# A nanobody against the molybdopterin synthase catalytic subunit

The target was the catalytic subunit of molybdopterin synthase from Sphingomonadales, an enzyme of molybdenum cofactor biosynthesis. Its site combined two helical segments, neighboring strands and a loop rich in nonpolar side chains.

Target sequence: MIDARIQAGDFEPGRQLQRLEELGAGAIASMTIVLRAAADVREVQIDHYPALARNVLARIAAEAETRFGLSGIILIHRHGLLAPGDRIALAAATSADPKAALDGCAFLSESLGKTAPFWRKDVKEDGSAVWR

Starting nanobody: QWQLVESGGGLVQAGGSLRLSCTASGFVLDGIFEGWYRQTAGNEREWVALIMGNGPDFYADSVKGRFTISRDNAKNTVYLQMNSLKPEDTAVYYCTAPVLKTSAYGRKYWGQGTPVTVSS

A model of the two together, with the target as the first chain:
């Protein structure tokens, strides 16, 4: 199973992990990415190109599945208007081999952080904005 | 510390070709997720091409079939071959590469840009 998606809305990490438990592979590893920002940042805008982002996430998931022999993958990335402390992304992997699940999750989360085709604008409390 | 330097821009007539180069110093390009963006007057930057490393590279629909992204690891350089250029391709072209340290989620290295003008 591969579920790689982009959404504006929040997600429940526990519910996503239950979906992987239902596959019965044995081991699950996950990484929840929480948005952090400087103290004077009120909100964060995450922009993307939908077709590019979908293709990149699918490619990351397919590579992880092949490289680590994963039984299931969930990738979720948020877009739109977020606040510091919000969940922004989830990378989760399941395998019968616990090492494969851990290594697969690490690859997924690193790939999201390094190459995610999302643009970040920090909006400060005074209304000024900085693209990251 | 680090630098991405774009070159190869200039003035060209419609239907012509240009090859842009992007050379990194202070870090090593590994040919994965480097890309090209462009910015037209009065607009935000838009994605053009992205190297995937282990499969087909990605292109924006507006340039697919006309532009080709490639790399030369020995020269620490990424290229954008632009063929069948149109006036709509007039923009400043920027090279990007991912920040390998992940402490700043979603950040990219950016170059200073190379202007391309396509005359009708």
């Amino acid at each position: 199973m591969i579920d790689a998606r982009i959404q504006a809305g929040d997600f429940e990490p526990g519910r996503q992990l239950q979906r992987l438990e239902e596959l019965g592979a044995g081991a699950i590893a996950s990484m929840t990415i929480v948005l952090r920002a400087a103290a004077d940042v009120r909100e964060v805008q995450i922009d993307h190109y939908p077709a590019l982002a979908r293709n990149v996430l699918a490619r990351i998931a397919a590579e992880a599945e092949t490289r680590f022999g994963l039984s299931g993958i969930i990738l979720i990335h948020r877009h739109g208007l977020l606040a510091p402390g919000d969940r922004i992304a989830l990378a989760a992997a399941t395998s019968a081999d616990p090492k494969a699940a851990l290594d697969g999750c690490a690859f997924l989360s690193e790939s999201l952080g390094k190459t995610a085709p999302f643009w970040r604008k920090d909006v400060k409390e005074d209304g000024s904005a900085v693209w990251r | 510390q680090w630098q991405l330097v774009e070159s190869g821009g200039g003035l060209v007539q419609a239907g012509g070709s240009l090859r842009l180069s992007c050379t990194a110093s202070g870090f090593v390009l590994d040919g994965i997720f480097e890309g090209w963006y462009r910015q037209t007057a009065g607009n935000e930057r838009e994605w053009v091409a992205l190297i995937m490393g282990n499969g087909p590279d990605f292109y924006a629909d507006s340039v697919k079939g006309r532009f080709t992204i490639s790399r030369d690891n020995a020269k620490n350089t990424v290229y954008l071959q632009m063929n069948s250029l149109k006036p709509e391709d007039t923009a400043v072209y920027y090279c990007t590469a991912p920040v390998l340290k992940t402490s700043a989620y979603g950040r990219k290295y950016w170059g200073q840009g190379t202007p391309v003008t396509v005359s009708s």

Numbering runs sequentially along each chain and follows no antibody scheme. On the target, one helix presented L52, N55, V56 and R59. The other carried L112 through T115 and led into the A116–F118 loop, while strands supplied I33, I46, H77, I88 and W119.

Every structure and binding verdict here was predicted, and none was measured. Each variant was made from, and compared with, the best design so far, called the reference. Swaps always refer to binder residues.

## 1. F58H+P98T

F58, in CDR2, lay against target L52, N55, V56 and R59, while P98, in CDR3, rested on target K114. In silico, the pair lowered affinity. No reliable pose emerged, so the cause was uncertain, although both swaps put more polar groups where nonpolar rings had packed.

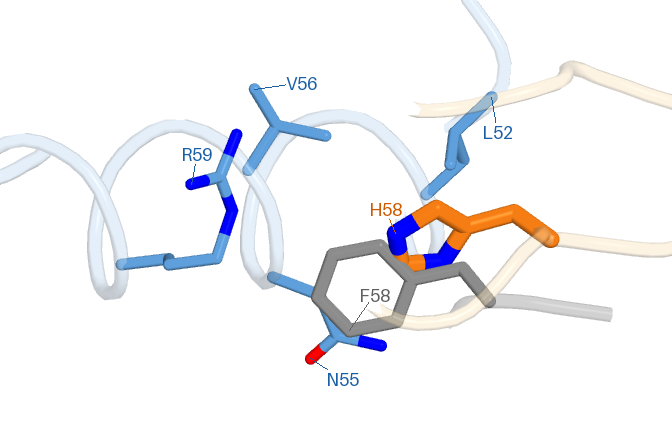
F58H beside target L52, N55, V56 and R59, with the old side chain gray, the new one orange and target residues blue. Each close-up shows one of several predicted models, with close polar atoms joined by dashes; some don't hold up in repeat predictions, and the text doesn't count them.

## 2. F58L+P98L

Leucine replaced the same two residues, F58 on the target's L52 helix and P98 on target K114. The computed call was worse. The binder again could not be placed with confidence, suggesting that nonpolar character alone was insufficient at one or both positions.

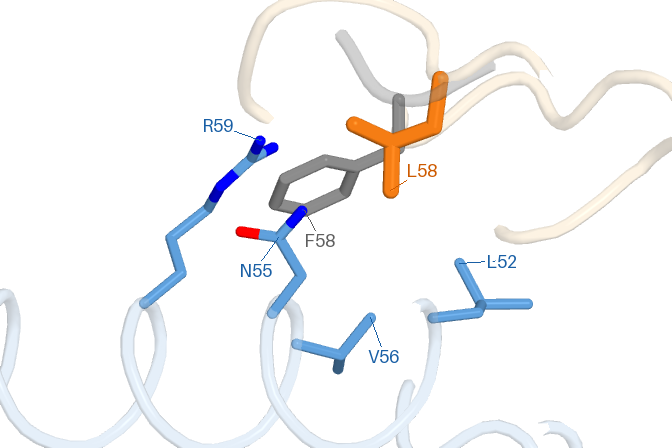
F58L with target L52, N55, V56 and R59.

## 3. F58L+L100P

The F58 swap on the target helix was now paired with proline at L100, a CDR3 residue that grazed target K114. Calculations indicated little effect on complex formation. L58 kept only target L52, P100 had no consistent partner, and binder E46 gained a backbone hydrogen bond to target Y49. Leucine thus seemed tolerable at 58, casting suspicion on P98L in the preceding variant. The starting design remained the reference.

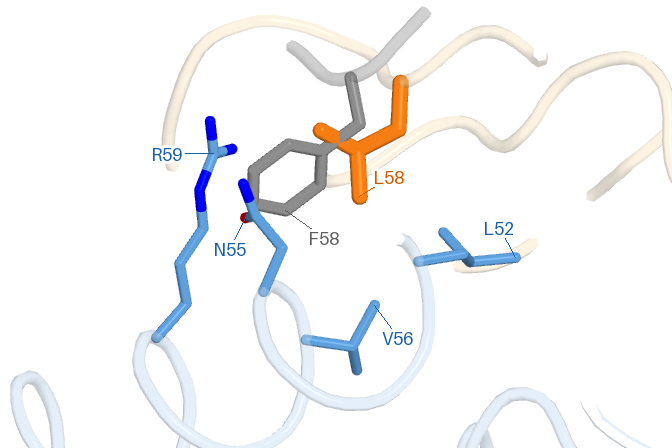
F58L facing the target helix at L52, N55, V56 and R59.

## 4. F58N+Y105T

Besides the helix contact at F58, this variant altered Y105 in CDR3, which nestled among target I33, I88, L112 and G113 and hydrogen-bonded to H77. With both swaps, the binder was expected to bind less well. No dependable structure resulted. Two small polar side chains probably could not cover the surfaces the rings had occupied.

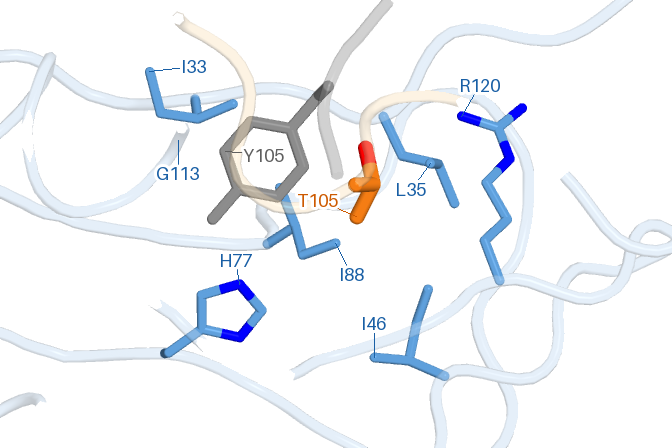
Y105T among target I33, H77, I88, G113 and their neighbors.

## 5. L50G+G106L

L50, in CDR2, leaned on target L52, and G106, in CDR3, only brushed target G113 and F118. In silico, these swaps raised affinity, and both entered the reference.

L106 packed against target I46 and F118, while G50 made no lasting contact. Binder F33 gained target L52 and P117, and binder W47 reached target W119. An unfavorable approach of binder E44 to target D47 disappeared, as did the hydrogen bond from binder K108 to the target A116 backbone. The new leucine plausibly covered a nonpolar patch while the glycine let neighboring rings settle, but neither swap was tested alone.

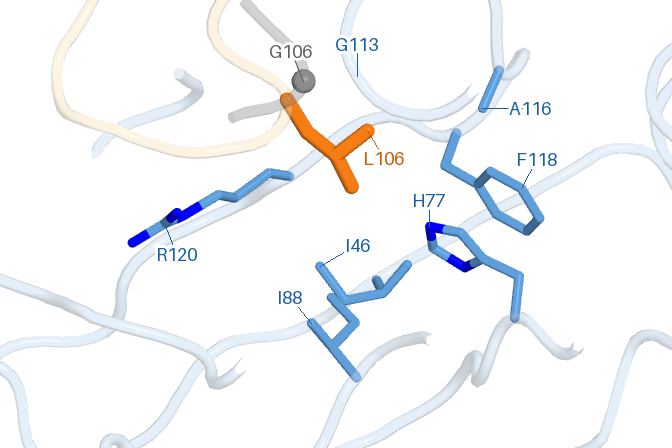
G106L with target I46, G113, F118 and surrounding residues.

## 6. F33M+L106I

F33, in CDR1, contacted target L52 and P117, and L106 contacted target I46 and F118. The predicted verdict was worse. M33 met target T115 and P117, while I106 kept the leucine's partners and added W119 and R120. Binder Y37 gained a hydrogen bond to target W119, but binder W47 left that residue and binder K108 lost a bond to the target F118 backbone. The altered shapes may have disturbed their neighbors.

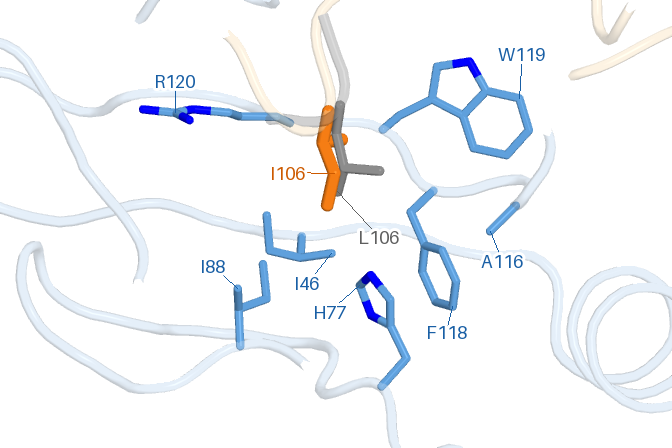
L106I beside target I46, F118, W119 and R120.

## 7. S103N+Y105V

S103, in CDR3, had no regular partner. Y105 occupied the target pocket of I33, I88, L112 and G113, with a hydrogen bond to H77 and a backbone bond to R120. Calculations indicated that the pair strongly disfavored complex formation, and they gave no trustworthy pose. Valine lacks tyrosine's reach and hydroxyl, a likely liability, though S103N may have contributed.

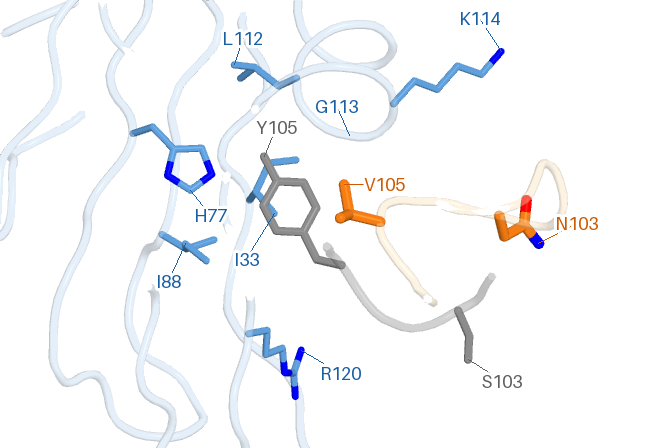
Y105V and S103N with target I33, H77, I88, L112, G113, K114 and R120.

## 8. Y59F+P98G

Y59, in CDR2, lightly touched target Y49, and P98 lay on target K114. With these swaps in place, weaker binding was predicted. The geometry of the complex was unresolved. Glycine may have loosened a loop that proline had restrained, although the loss of the tyrosine hydroxyl could not be judged separately.

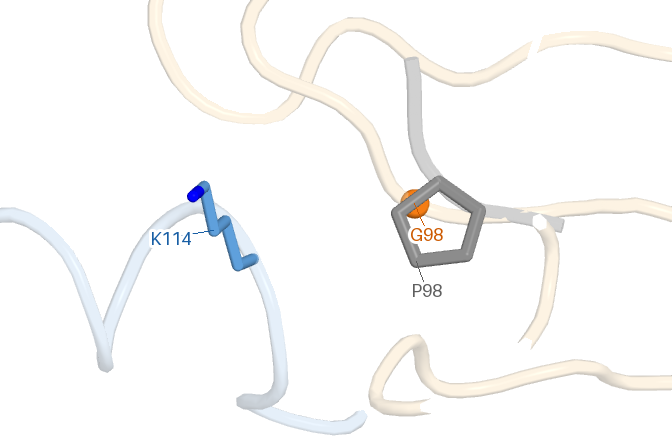
P98G next to target K114.

## 9. F58L+L100A

In this reference, F58 touched target L52 and N55, and L100 packed against target K114. In silico, affinity was essentially unchanged, and the reference stood. L58 retained target L52, and A100 only skimmed K114. The contacts given up apparently contributed little.

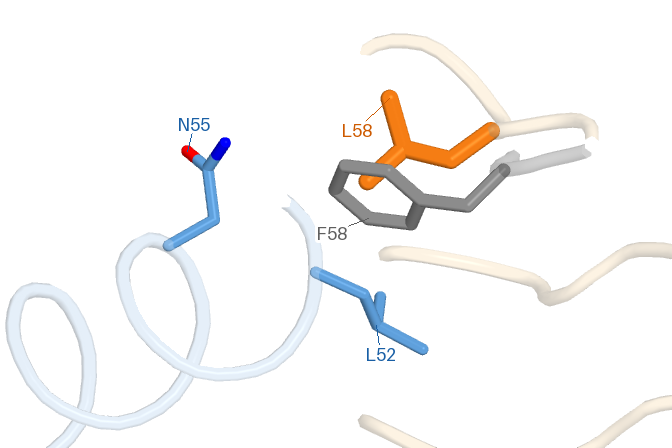
F58L beside target L52 and N55.

## 10. S103Y+K108Y

S103 lacked a stable contact, whereas K108, also in CDR3, hydrogen-bonded to the target F118 backbone and lay along W119. The computed call was much worse, with no credible pose. Lysine offers a flexible nonpolar stem and a charged hydrogen-bond donor, a combination that a rigid ring may not have reproduced. Added bulk at 103 was another possible cause.

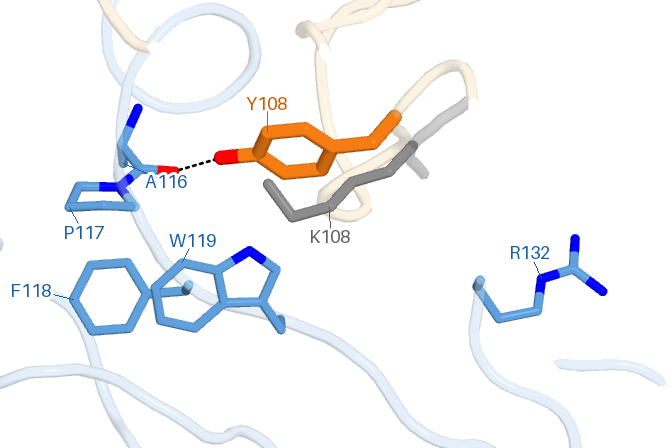
K108Y near target A116, P117, F118, W119 and R132.

## 11. M52L+Y105K

M52, in CDR2, rested on target V56 and R59, and Y105 filled the pocket beside target H77. Calculations showed complex formation to be heavily disfavored. New contacts could not be assigned reliably. Burying a charge among target I33, I88 and L112 would probably be costly, while the share due to M52L remained unknown.

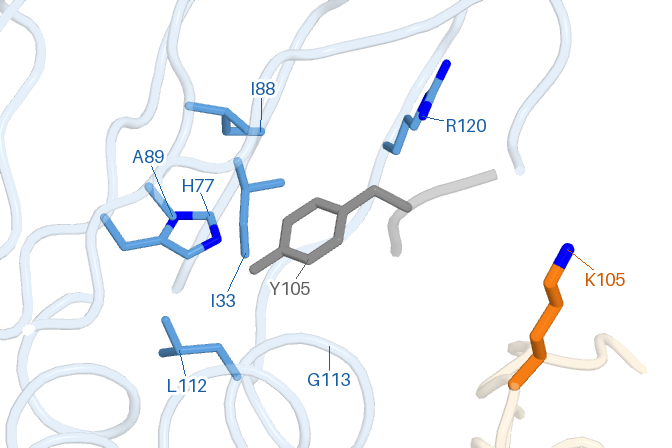
Y105K laid onto the earlier design's pose, among target I33, H77, I88 and L112.

## 12. F33W+K108W

Tryptophan replaced both F33, which touched target L52 and P117, and K108, which engaged target F118 and W119. The resulting binder was expected to bind far less well. No convincing arrangement was found, perhaps because one or both positions lacked room for an indole ring.

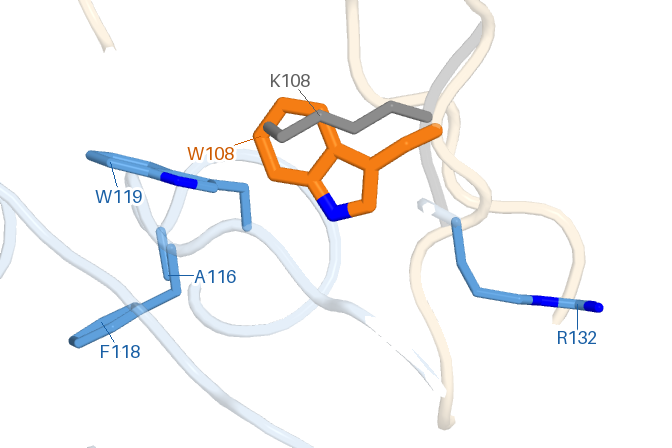
K108W laid onto the earlier design's pose, near target A116, F118, W119 and R132.

## 13. F58L+K108N

These swaps altered F58, on target L52 and N55, and K108, on target F118 and W119. In silico, affinity fell. L58 held only target L52, and N108 made glancing contact with target F118, W119 and R132. Binder W110 lost target W131, although binder Y37 gained a hydrogen bond to target W119. Since F58L had appeared in neutral variants, the likelier problem was that asparagine was too short to replace lysine.

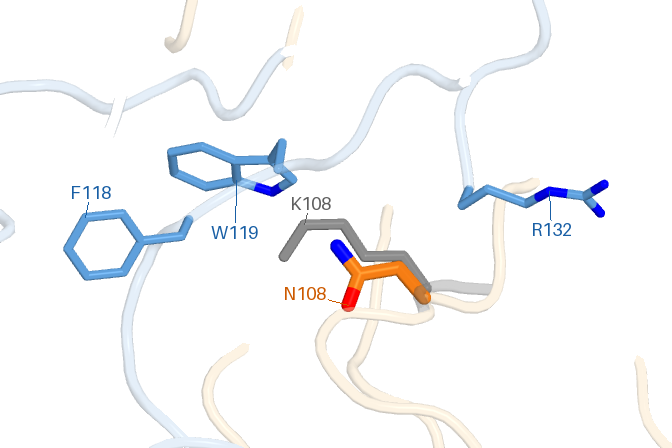
K108N with target F118, W119 and R132.

## 14. F58L+Y105K

F58, on target L52 and N55, was changed together with Y105, the partner of target H77. The predicted verdict was far worse, and the pose was indeterminate. Given the earlier tolerance of F58L, this strengthened the inference that lysine did not suit the largely nonpolar pocket.

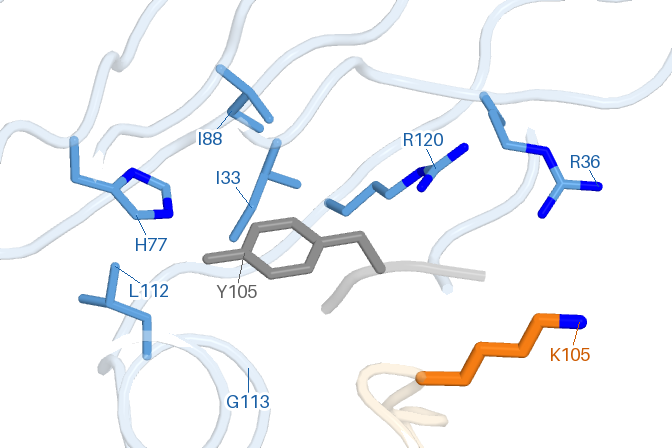
Y105K superimposed on the earlier design's pose, with target I33, H77, I88, L112 and R120.

## 15. F33Y+F58L

Both phenylalanines touched target L52, with F33 also on P117 and F58 on N55. Calculations indicated that the swaps disfavored complex formation. Y33 shifted to target T115 and made a backbone-to-backbone hydrogen bond with K114, while L58 kept target L52. The added hydroxyl may have displaced the ring at 33 from its nonpolar seat.

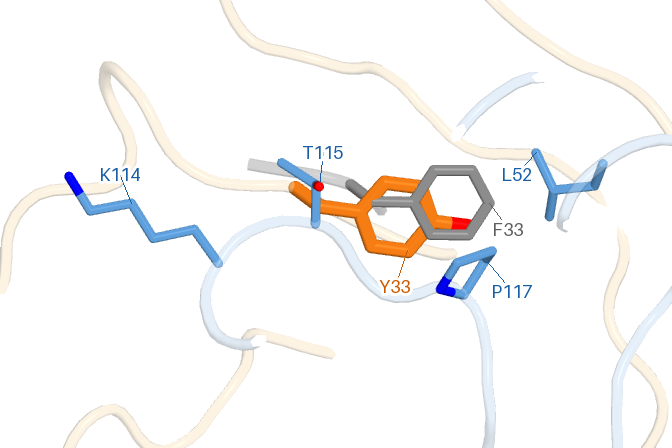
F33Y among target L52, K114, T115 and P117.

## 16. F33V+Y105L

Aliphatic side chains replaced F33, on target L52 and P117, and Y105, in the pocket at target H77. With both in place, much weaker binding was expected. The model offered no secure pose. Hydrophobicity alone seemingly could not make up for the two rings and the hydrogen bond to target H77.

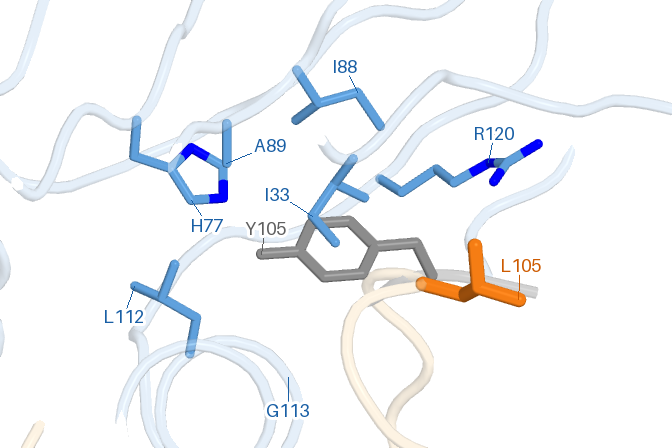
Y105L with target I33, H77, I88, L112 and nearby residues.

## 17. F58Y+V99M

F58 packed against target L52 and N55, while V99, in CDR3, had no persistent contact. In silico, affinity rose, and this variant became the reference.

Y58 kept both partners, added target Y49 and A51, and hydrogen-bonded to N55. M99 just reached target K114. Binder M52 gained target L52, and binder L106 formed a backbone-to-backbone bond with target G113. Tyrosine plausibly suited this partly polar helix face by adding a hydroxyl while keeping the ring, though V99M could have shared the credit.

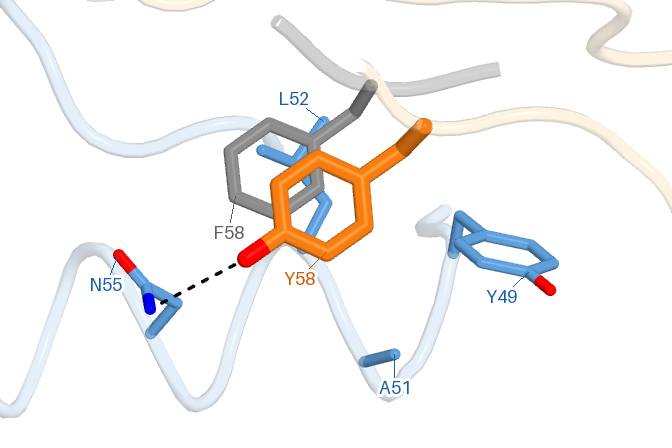
F58Y beside target Y49, A51, L52 and N55.

## 18. I32H+R107A

I32, in CDR1, lay against target T115, and R107, in CDR3, held its positive charge close to target R132. The computed call was far better, and both swaps were carried forward.

H32 only brushed target K114 and T115, and A107 grazed target R132. Binder F33 gained target T115 but lost W119. Binder E44 hydrogen-bonded to target Q45 while again nearing D47. Binder Y37 lost a hydrogen bond to target D47, and binder M52 left target L52. Relief of repulsion between the arginines was a reasonable explanation, but its effect was not separated from that of I32H.

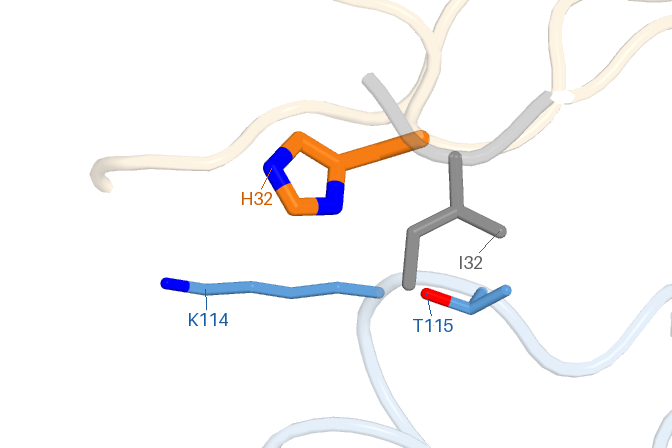
I32H near target K114 and T115, with the old binder laid onto the new pose.

## The resulting design

The best design combined L50G+G106L, F58Y+V99M and I32H+R107A. It ranked far above the start in predicted binding, and its interface was modelled with confidence.

Final sequence: QWQLVESGGGLVQAGGSLRLSCTASGFVLDGHFEGWYRQTAGNEREWVAGIMGNGPDYYADSVKGRFTISRDNAKNTVYLQMNSLKPEDTAVYYCTAPMLKTSAYLAKYWGQGTPVTVSS

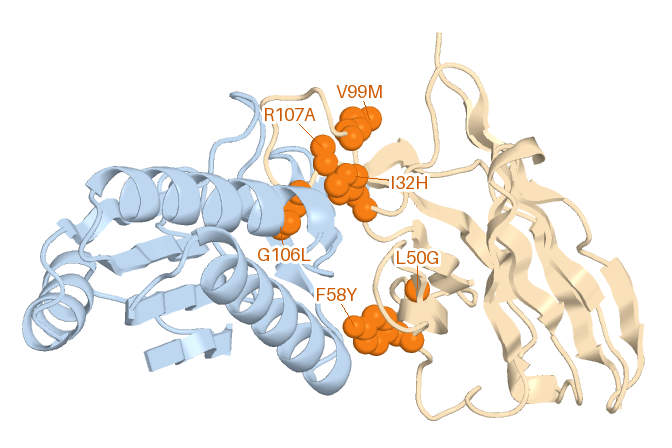
The whole final complex, with the target pale blue, the binder pale orange and side chains that differ from the start as orange spheres.

## What the target asked of a binder

The predictions favored an interface built around CDR3. Tyrosine at 105 filled the pocket at target H77, leucine at 106 covered target I46 and F118, and lysine at 108 joined the target F118 backbone to W119. Proline at 98 rested on target K114. Outside that loop, they favored phenylalanine at 33, against target L52, T115 and P117, and tyrosine at 58, bonded to target N55, although leucine there appeared about as acceptable as phenylalanine. Framework Y37, W47 and W110 added aromatic packing across target Y49, W119 and W131.

The preferred design also had glycine at 50, histidine at 32, methionine at 99 and a small neutral residue at 107. Because swaps came in pairs, these individual preferences remained inferences. Every variant that replaced binder F33, P98, Y105 or K108 fared worse. The predictions argued most clearly against small, aliphatic or charged residues at 105 and bulky rings at 108, and they suggested keeping positive charge at 107 away from target R132.